# A minibinder on a helical face of phosphoribosyl-ATP pyrophosphatase

The surface that this binder covers lies mostly along one helix of phosphoribosyl-ATP pyrophosphatase from Pseudomonadota. Small and hydrophobic residues run down the helix, charged side chains flank them, and a polar end leads into a loop. The binder is a 65-residue protein of three helices.

Target sequence: MAGRASDARAGAELLSALAEVIEQRRQADPEQSYVAKLHARGLDEMLKKLGEESAETIIAGKNDDSDALVSEMADLWFHSLIVLAARGRHPDDVLDELARRFGLSGIAEKAARRASGQRSDKNDK

Starting binder sequence: QIPFNENSPLARLFRAVVSALAASPETRGVLESLRSHVAGIEDRDEGARKFKRFLLRVIDRALAQ

Here is the predicted structure of the unmutated complex.
Amino acid sequence: MAGRASDARAGAELLSALAEVIEQRRQADPEQSYVAKLHARGLDEMLKKLGEESAETIIAGKNDDSDALVSEMADLWFHSLIVLAARGRHPDDVLDELARRFGLSGIAEKAARRASGQRSDKNDK
Amino acid sequence: QIPFNENSPLARLFRAVVSALAASPETRGVLESLRSHVAGIEDRDEGARKFKRFLLRVIDRALAQ
Repeated sequence: MAGRASDARAGAELLSALAEVIEQRRQADPEQSYVAKLHARGLDEMLKKLGEESAETIIAGKNDDSDALVSEMADLWFHSLIVLAARGRHPDDVLDELARRFGLSGIAEKAARRASGQRSDKNDK
Repeated sequence: QIPFNENSPLARLFRAVVSALAASPETRGVLESLRSHVAGIEDRDEGARKFKRFLLRVIDRALAQ
């Protein structure tokens, strides 16, 4: 049970850190950065990658290959974050929407009670 | 367990991507590239093989429009 609150925040912090990495890499040299190259090619190439990873994830699940499923799901999440960044959005926007949909008191509690980003003690420095 | 049928959220996402790429002549080459990728995915299970064929049919219908 130790580290339960830390584990939940670590997950959200990791998604935020990934979004920051993706934003930095979008600005890099396309010859040196996959993200920059994909961004330079435009939204349709980003969407193609999303489709590819969706297909890979589904097939990995059908192959009953748990490790491949995790690997392809990670690729799907990664490319989803790239699409979000291309539209100026952040993974917290998605987490807030999911919390709203499921009405989860623990998760929704952090977002709804304090408005996203206002709880200085939980997610600040 | 994730549902692996043609109405699952991931299958719907895939169809939405295909539809978006098919909507413009400019992006049909991108859609053909997606087809080549899907065709190359390893399937070791009869269920996986059937679903892969379904995904390819989705693309082929969109390309035929």

All structures and outcomes described here come from computation, and none has been measured by experiment. Each round alters the running best, initially the starting design, and a variant takes its place only if predicted to bind better.

## The loop beside the end of the target helix

Round 1 substitutes D to N at position 43, a binder loop residue that only grazes target N63. Due to this substitution, the predicted interaction is undermined, and D43 stays. The variant cannot be placed reliably on the target, and so marginal an original contact does not explain the loss.

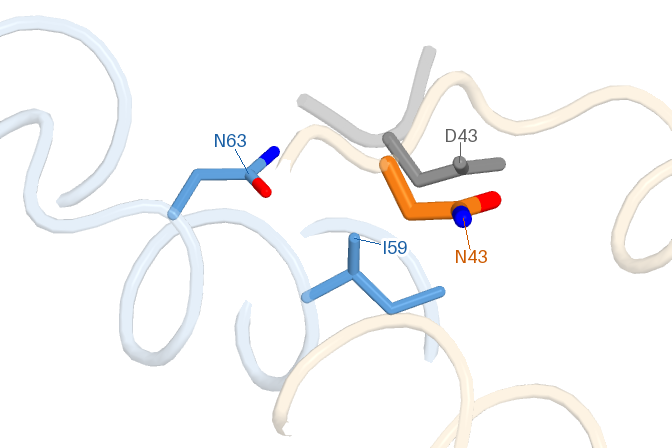
D to N at position 43 near target I59 and N63, with the old side chain gray, the new one orange and target residues blue. Throughout, dashed lines are the polar contacts of just the one model drawn; only those that persist from model to model count as bonds in the text.

Round 2 changes D to Y at position 45, where the aspartate brushes target K62 and N63. Against the running best, predicted binding is about a tie, so the substitution is not kept. The tyrosine rests against target N63, but this added packing appears to be worth little.

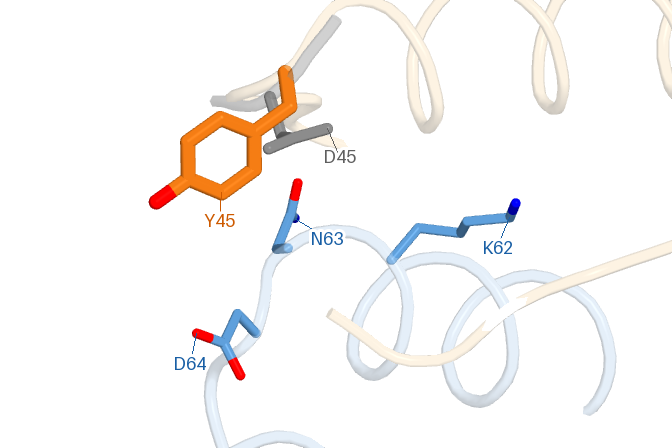
D to Y at position 45, with target K62, N63 and D64.

## Around target D44 and K48

Round 3 substitutes L to K at position 21, in the binder's first helix, where leucine lies against target D44 and K48. For this binder, the substitution is predicted to hinder binding severely, and it is dropped. No dependable bound arrangement emerges. Although lysine could in principle pair with D44, it probably sacrifices nonpolar packing and brings a like charge close to K48.

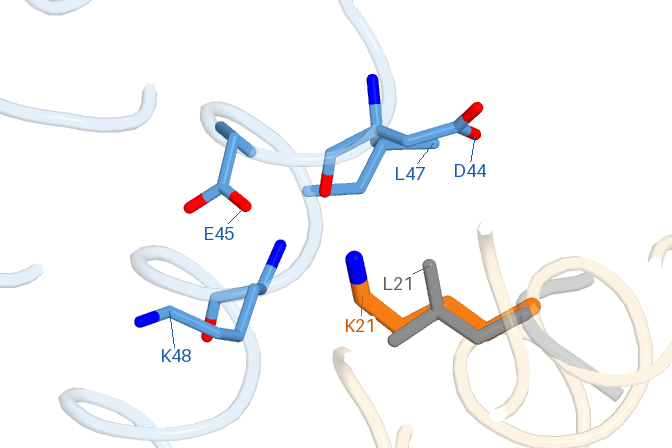
L to K at position 21, overlaid on the earlier design's pose, with target D44, E45, L47 and K48.

Round 4 changes S to D at position 33, whose serine, in the binder's second helix, hydrogen-bonds to target K48. Relative to the running best, the variant is modelled as a roughly equivalent binder, and S33 remains. The aspartate scarcely reaches K48, and binder F4 loses its contact with target K62. The hydrogen bond may be dispensable, or charge attraction may compensate for it.

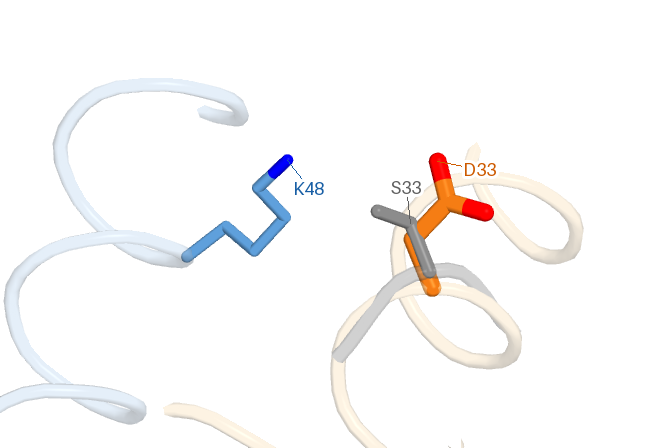
S to D at position 33, with target K48.

## The middle of the target helix and the adjoining binder loop

Round 5 substitutes I to L at position 41, a binder loop residue seated on target A55, E56 and I59. Given this substitution, binding is expected to be diminished, so isoleucine is retained. The variant's placement is uncertain. Since the two side chains share size and hydrophobicity, the position of the branch probably matters for the fit or the loop's shape.

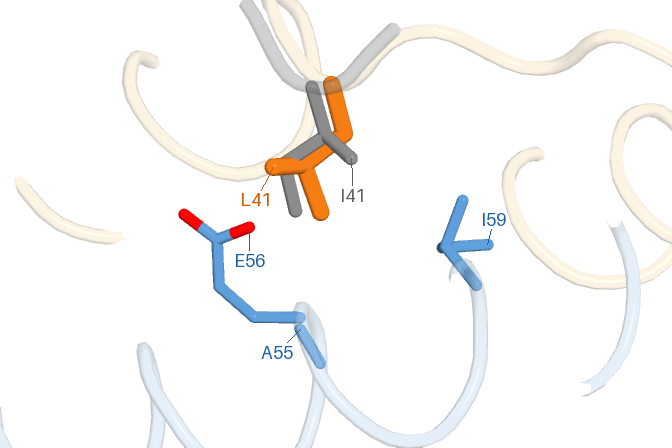
I to L at position 41, with target A55, E56 and I59.

Round 6 changes L to E at position 55, where the binder's third helix meets target A55. Due to this substitution, the modelled interaction is badly undermined, and the leucine stays. No convincing complex is predicted. A likely cause is the cost of burying a carboxylate against a nonpolar patch that offers it no partner.

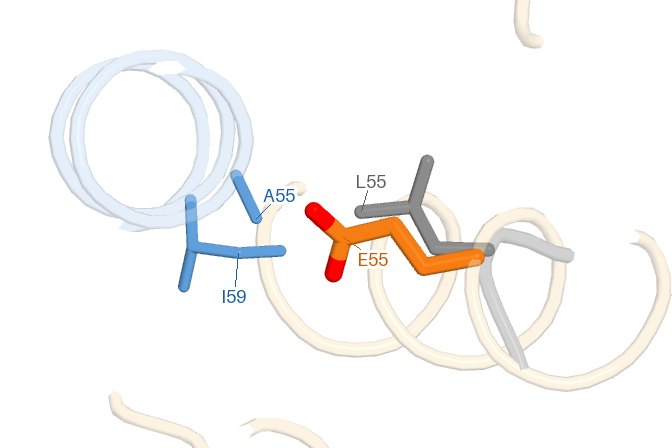
L to E at position 55, overlaid on the earlier design's pose, with target A55 and I59.

Round 7 substitutes R to M at position 44. This binder arginine lies against target N63, shares a backbone hydrogen bond with it, and forms a salt bridge with target D65. In predicted binding, the advantage goes to the running best by a wide margin. The discarded variant has no well-defined placement. Methionine keeps a long, flexible chain but lacks charge, which suggests that the salt bridge is important.

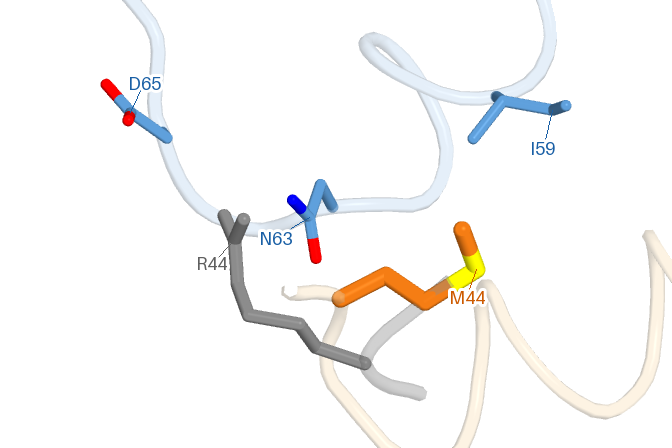
R to M at position 44, with target I59, N63 and D65.

Round 8 combines L to K at position 21 with I to R at position 41. The leucine contacts target D44 and K48, and the isoleucine target A55, E56 and I59. For this binder, the pair is predicted to hinder binding greatly, and neither is kept. The variant cannot be positioned with confidence. Because the lysine alone is already very damaging, the arginine's own effect cannot be judged.

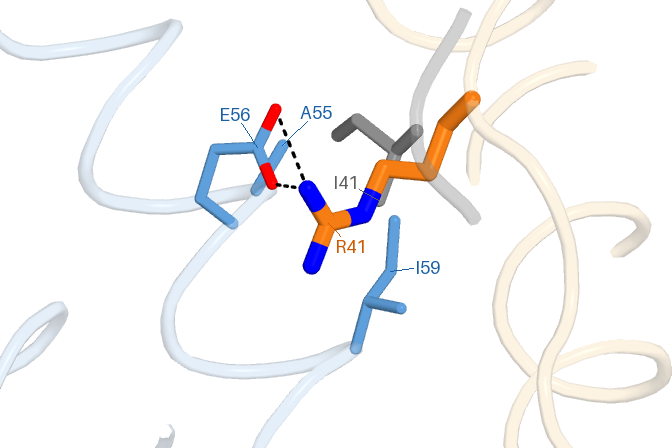
I to R at position 41, with target A55, E56 and I59.

## The hydrophobic strip from target L50 to I59

Round 9 changes F to I at position 14, where the binder's aromatic ring covers target G51 and A55. Relative to the running best, this makes a far poorer predicted binder, and F14 is retained. The bound geometry is unresolved. Glycine and alanine leave a shallow hollow on a helix, which a broad ring plausibly fills better than a shorter, branched chain.

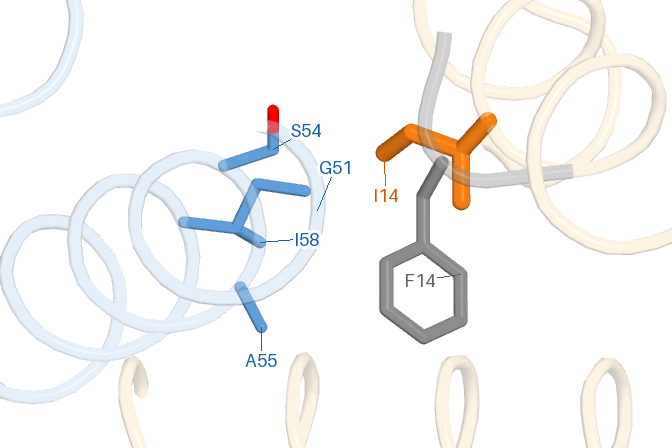
F to I at position 14, overlaid on the earlier design's pose, with target G51, S54, A55 and I58.

Round 10 pairs A to P at position 11 with F to A at position 51. Binder A11 only skims target I58, whereas F51 packs against it. Given both substitutions, binding is expected to be greatly improved, and the variant becomes the running best.

Binder P11 now rests on target I58, while A51 makes only glancing contact with I58 and K62. Binder K52 gains contact with target I59, and binder L55 with both I58 and I59. Removing the ring may let the third helix settle closer while proline takes over the packing on I58, but neither substitution can be credited alone.

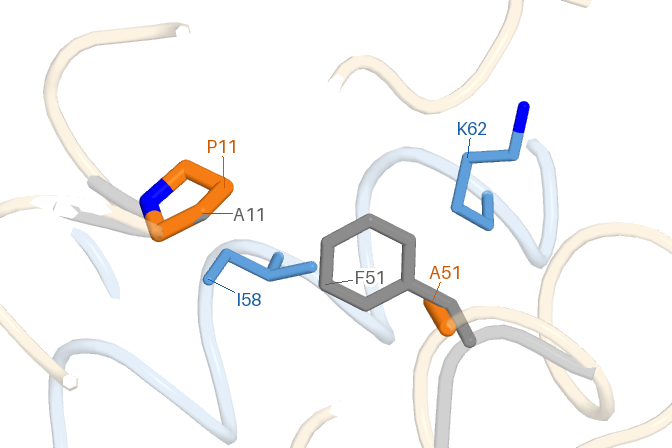
A to P at position 11 and F to A at position 51, with target I58 and K62.

Round 11 substitutes A to Y at position 51, replacing the alanine that lightly touches target I58 and K62. Due to this substitution, the predicted interaction is weakened, so A51 stays. Tyrosine packs against both target residues, yet the contacts just gained by binder K52 and L55 disappear. This supports the inference that an aromatic ring here props the third helix away from the target.

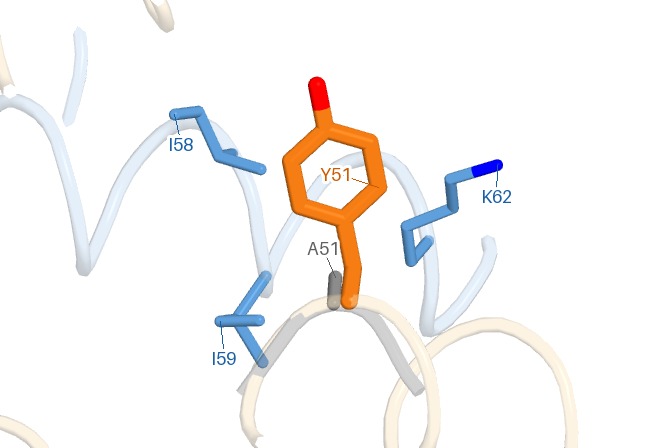
A to Y at position 51, with target I58, I59 and K62.

Round 12 changes L to T at position 13, where the binder's leucine leans on target L50. Predicted binding favors the running best, which keeps its leucine. Threonine gives up L50 and merely grazes target S54, although binder L10 picks up target L76. The shorter, more polar side chain seems unable to cover this hydrophobic spot.

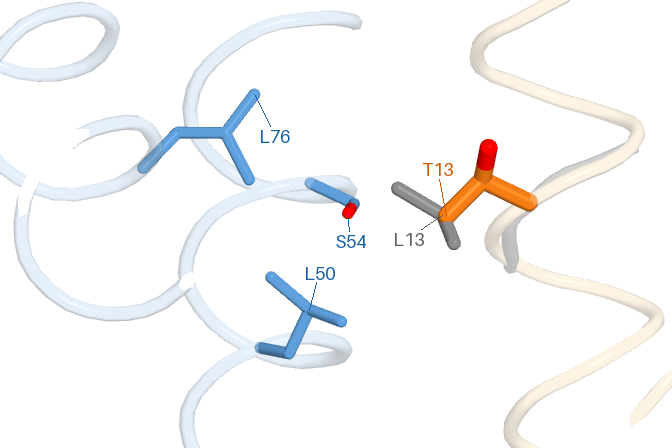
L to T at position 13, with target L50, S54 and L76.

## The polar ends of the site

Round 13 substitutes V to L at position 30, a second-helix binder residue in contact with target K48. For this binder, the substitution is predicted to help binding, and it is carried forward. Leucine keeps K48 and also reaches target D44 and E45. Its extra length probably lets it cover the nonpolar stems of these charged side chains.

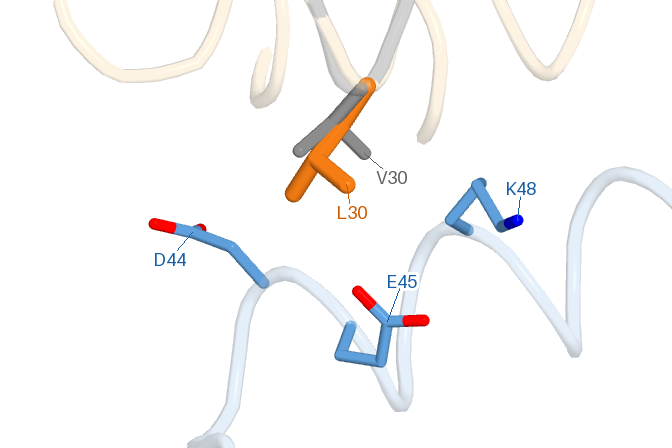
V to L at position 30, with target D44, E45 and K48.

Round 14 changes D to T at position 45, where the binder's aspartate still has only faint contact with target K62 and N63. Relative to the running best, the variant is a better predicted binder and takes its place. Threonine hydrogen-bonds to the backbone of K62 and sits against N63. Tyrosine also removes the charge and meets N63, without benefit, so the hydrogen bond is the likelier source of the gain.

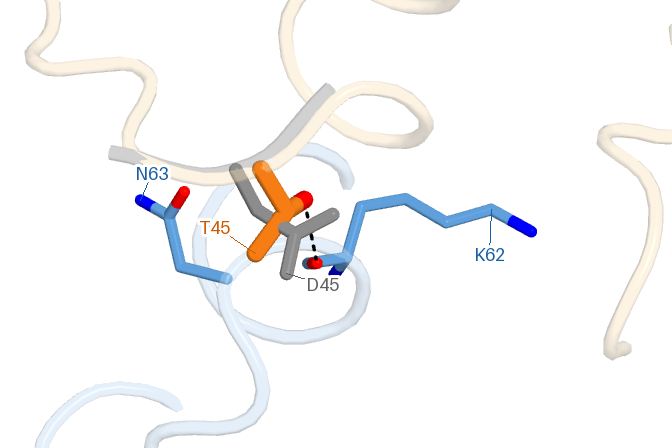
D to T at position 45, with target K62 and N63.

## Around target I58

Round 15 substitutes L to A at position 55, whose leucine now spans target A55, I58 and I59. Given this substitution, the expected binding is diminished, and the leucine is retained. Alanine makes no persistent contact with the target. Together with the glutamate variant, this suggests that the position needs both reach and nonpolar character.

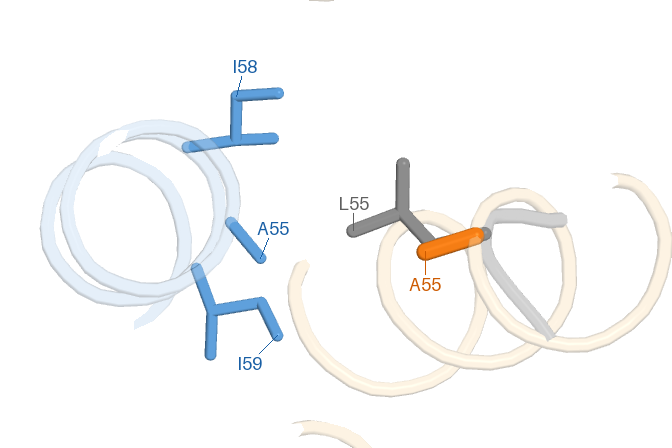
L to A at position 55, with target A55, I58 and I59.

Round 16 changes F to Y at position 4, a binder loop residue lying on target I58. The substitution leaves the predicted interaction essentially undisturbed and is not adopted. Tyrosine keeps I58 and adds target K62, while binder H37 loses its packing against target E56. The gain and loss may offset each other.

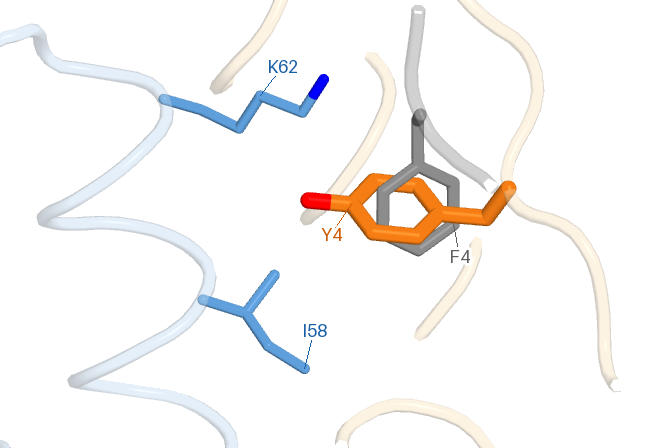
F to Y at position 4, with target I58 and K62.

## The interface as a whole

The best design overall comes from round 14 and carries A to P at position 11, V to L at position 30, D to T at position 45 and F to A at position 51. It is predicted to bind far better than the starting design, with a confidently modelled interface.

Final binder sequence: QIPFNENSPLPRLFRAVVSALAASPETRGLLESLRSHVAGIEDRTEGARKAKRFLLRVIDRALAQ

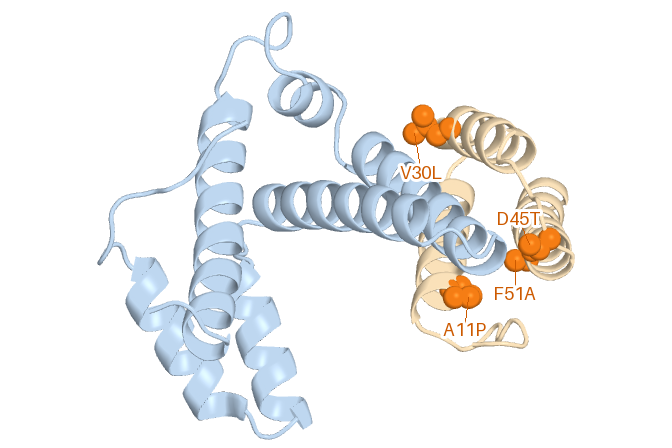
The final complex, with the target pale blue, the binder pale orange and the side chains that differ from the start as orange spheres.

Along the target's nonpolar strip, the predictions favor hydrophobic side chains of closely matched shape: an aromatic ring at binder position 14 over target G51 and A55, leucine at 13 against target L50, isoleucine at 41 on target A55, E56 and I59, and leucine at 55 across target A55, I58 and I59. They also favor a small residue at binder position 51, tested alongside proline at 11.

At one polar end, leucines at binder positions 21 and 30 are preferred against target D44 and K48. At the other, the predictions favor specific polar partners, with binder R44 pairing with target D65 and binder T45 bonding to the backbone of target K62. Aspartate is preferred to asparagine at binder position 43, for reasons that remain unclear.

On the same computed evidence, a binder should avoid lysine at 21, glutamate at 55, loss of the positive charge at 44, smaller side chains at 13, 14 or 55, altered branching at 41, and an aromatic ring at 51, whose own contacts appear to come at the expense of its neighbors'.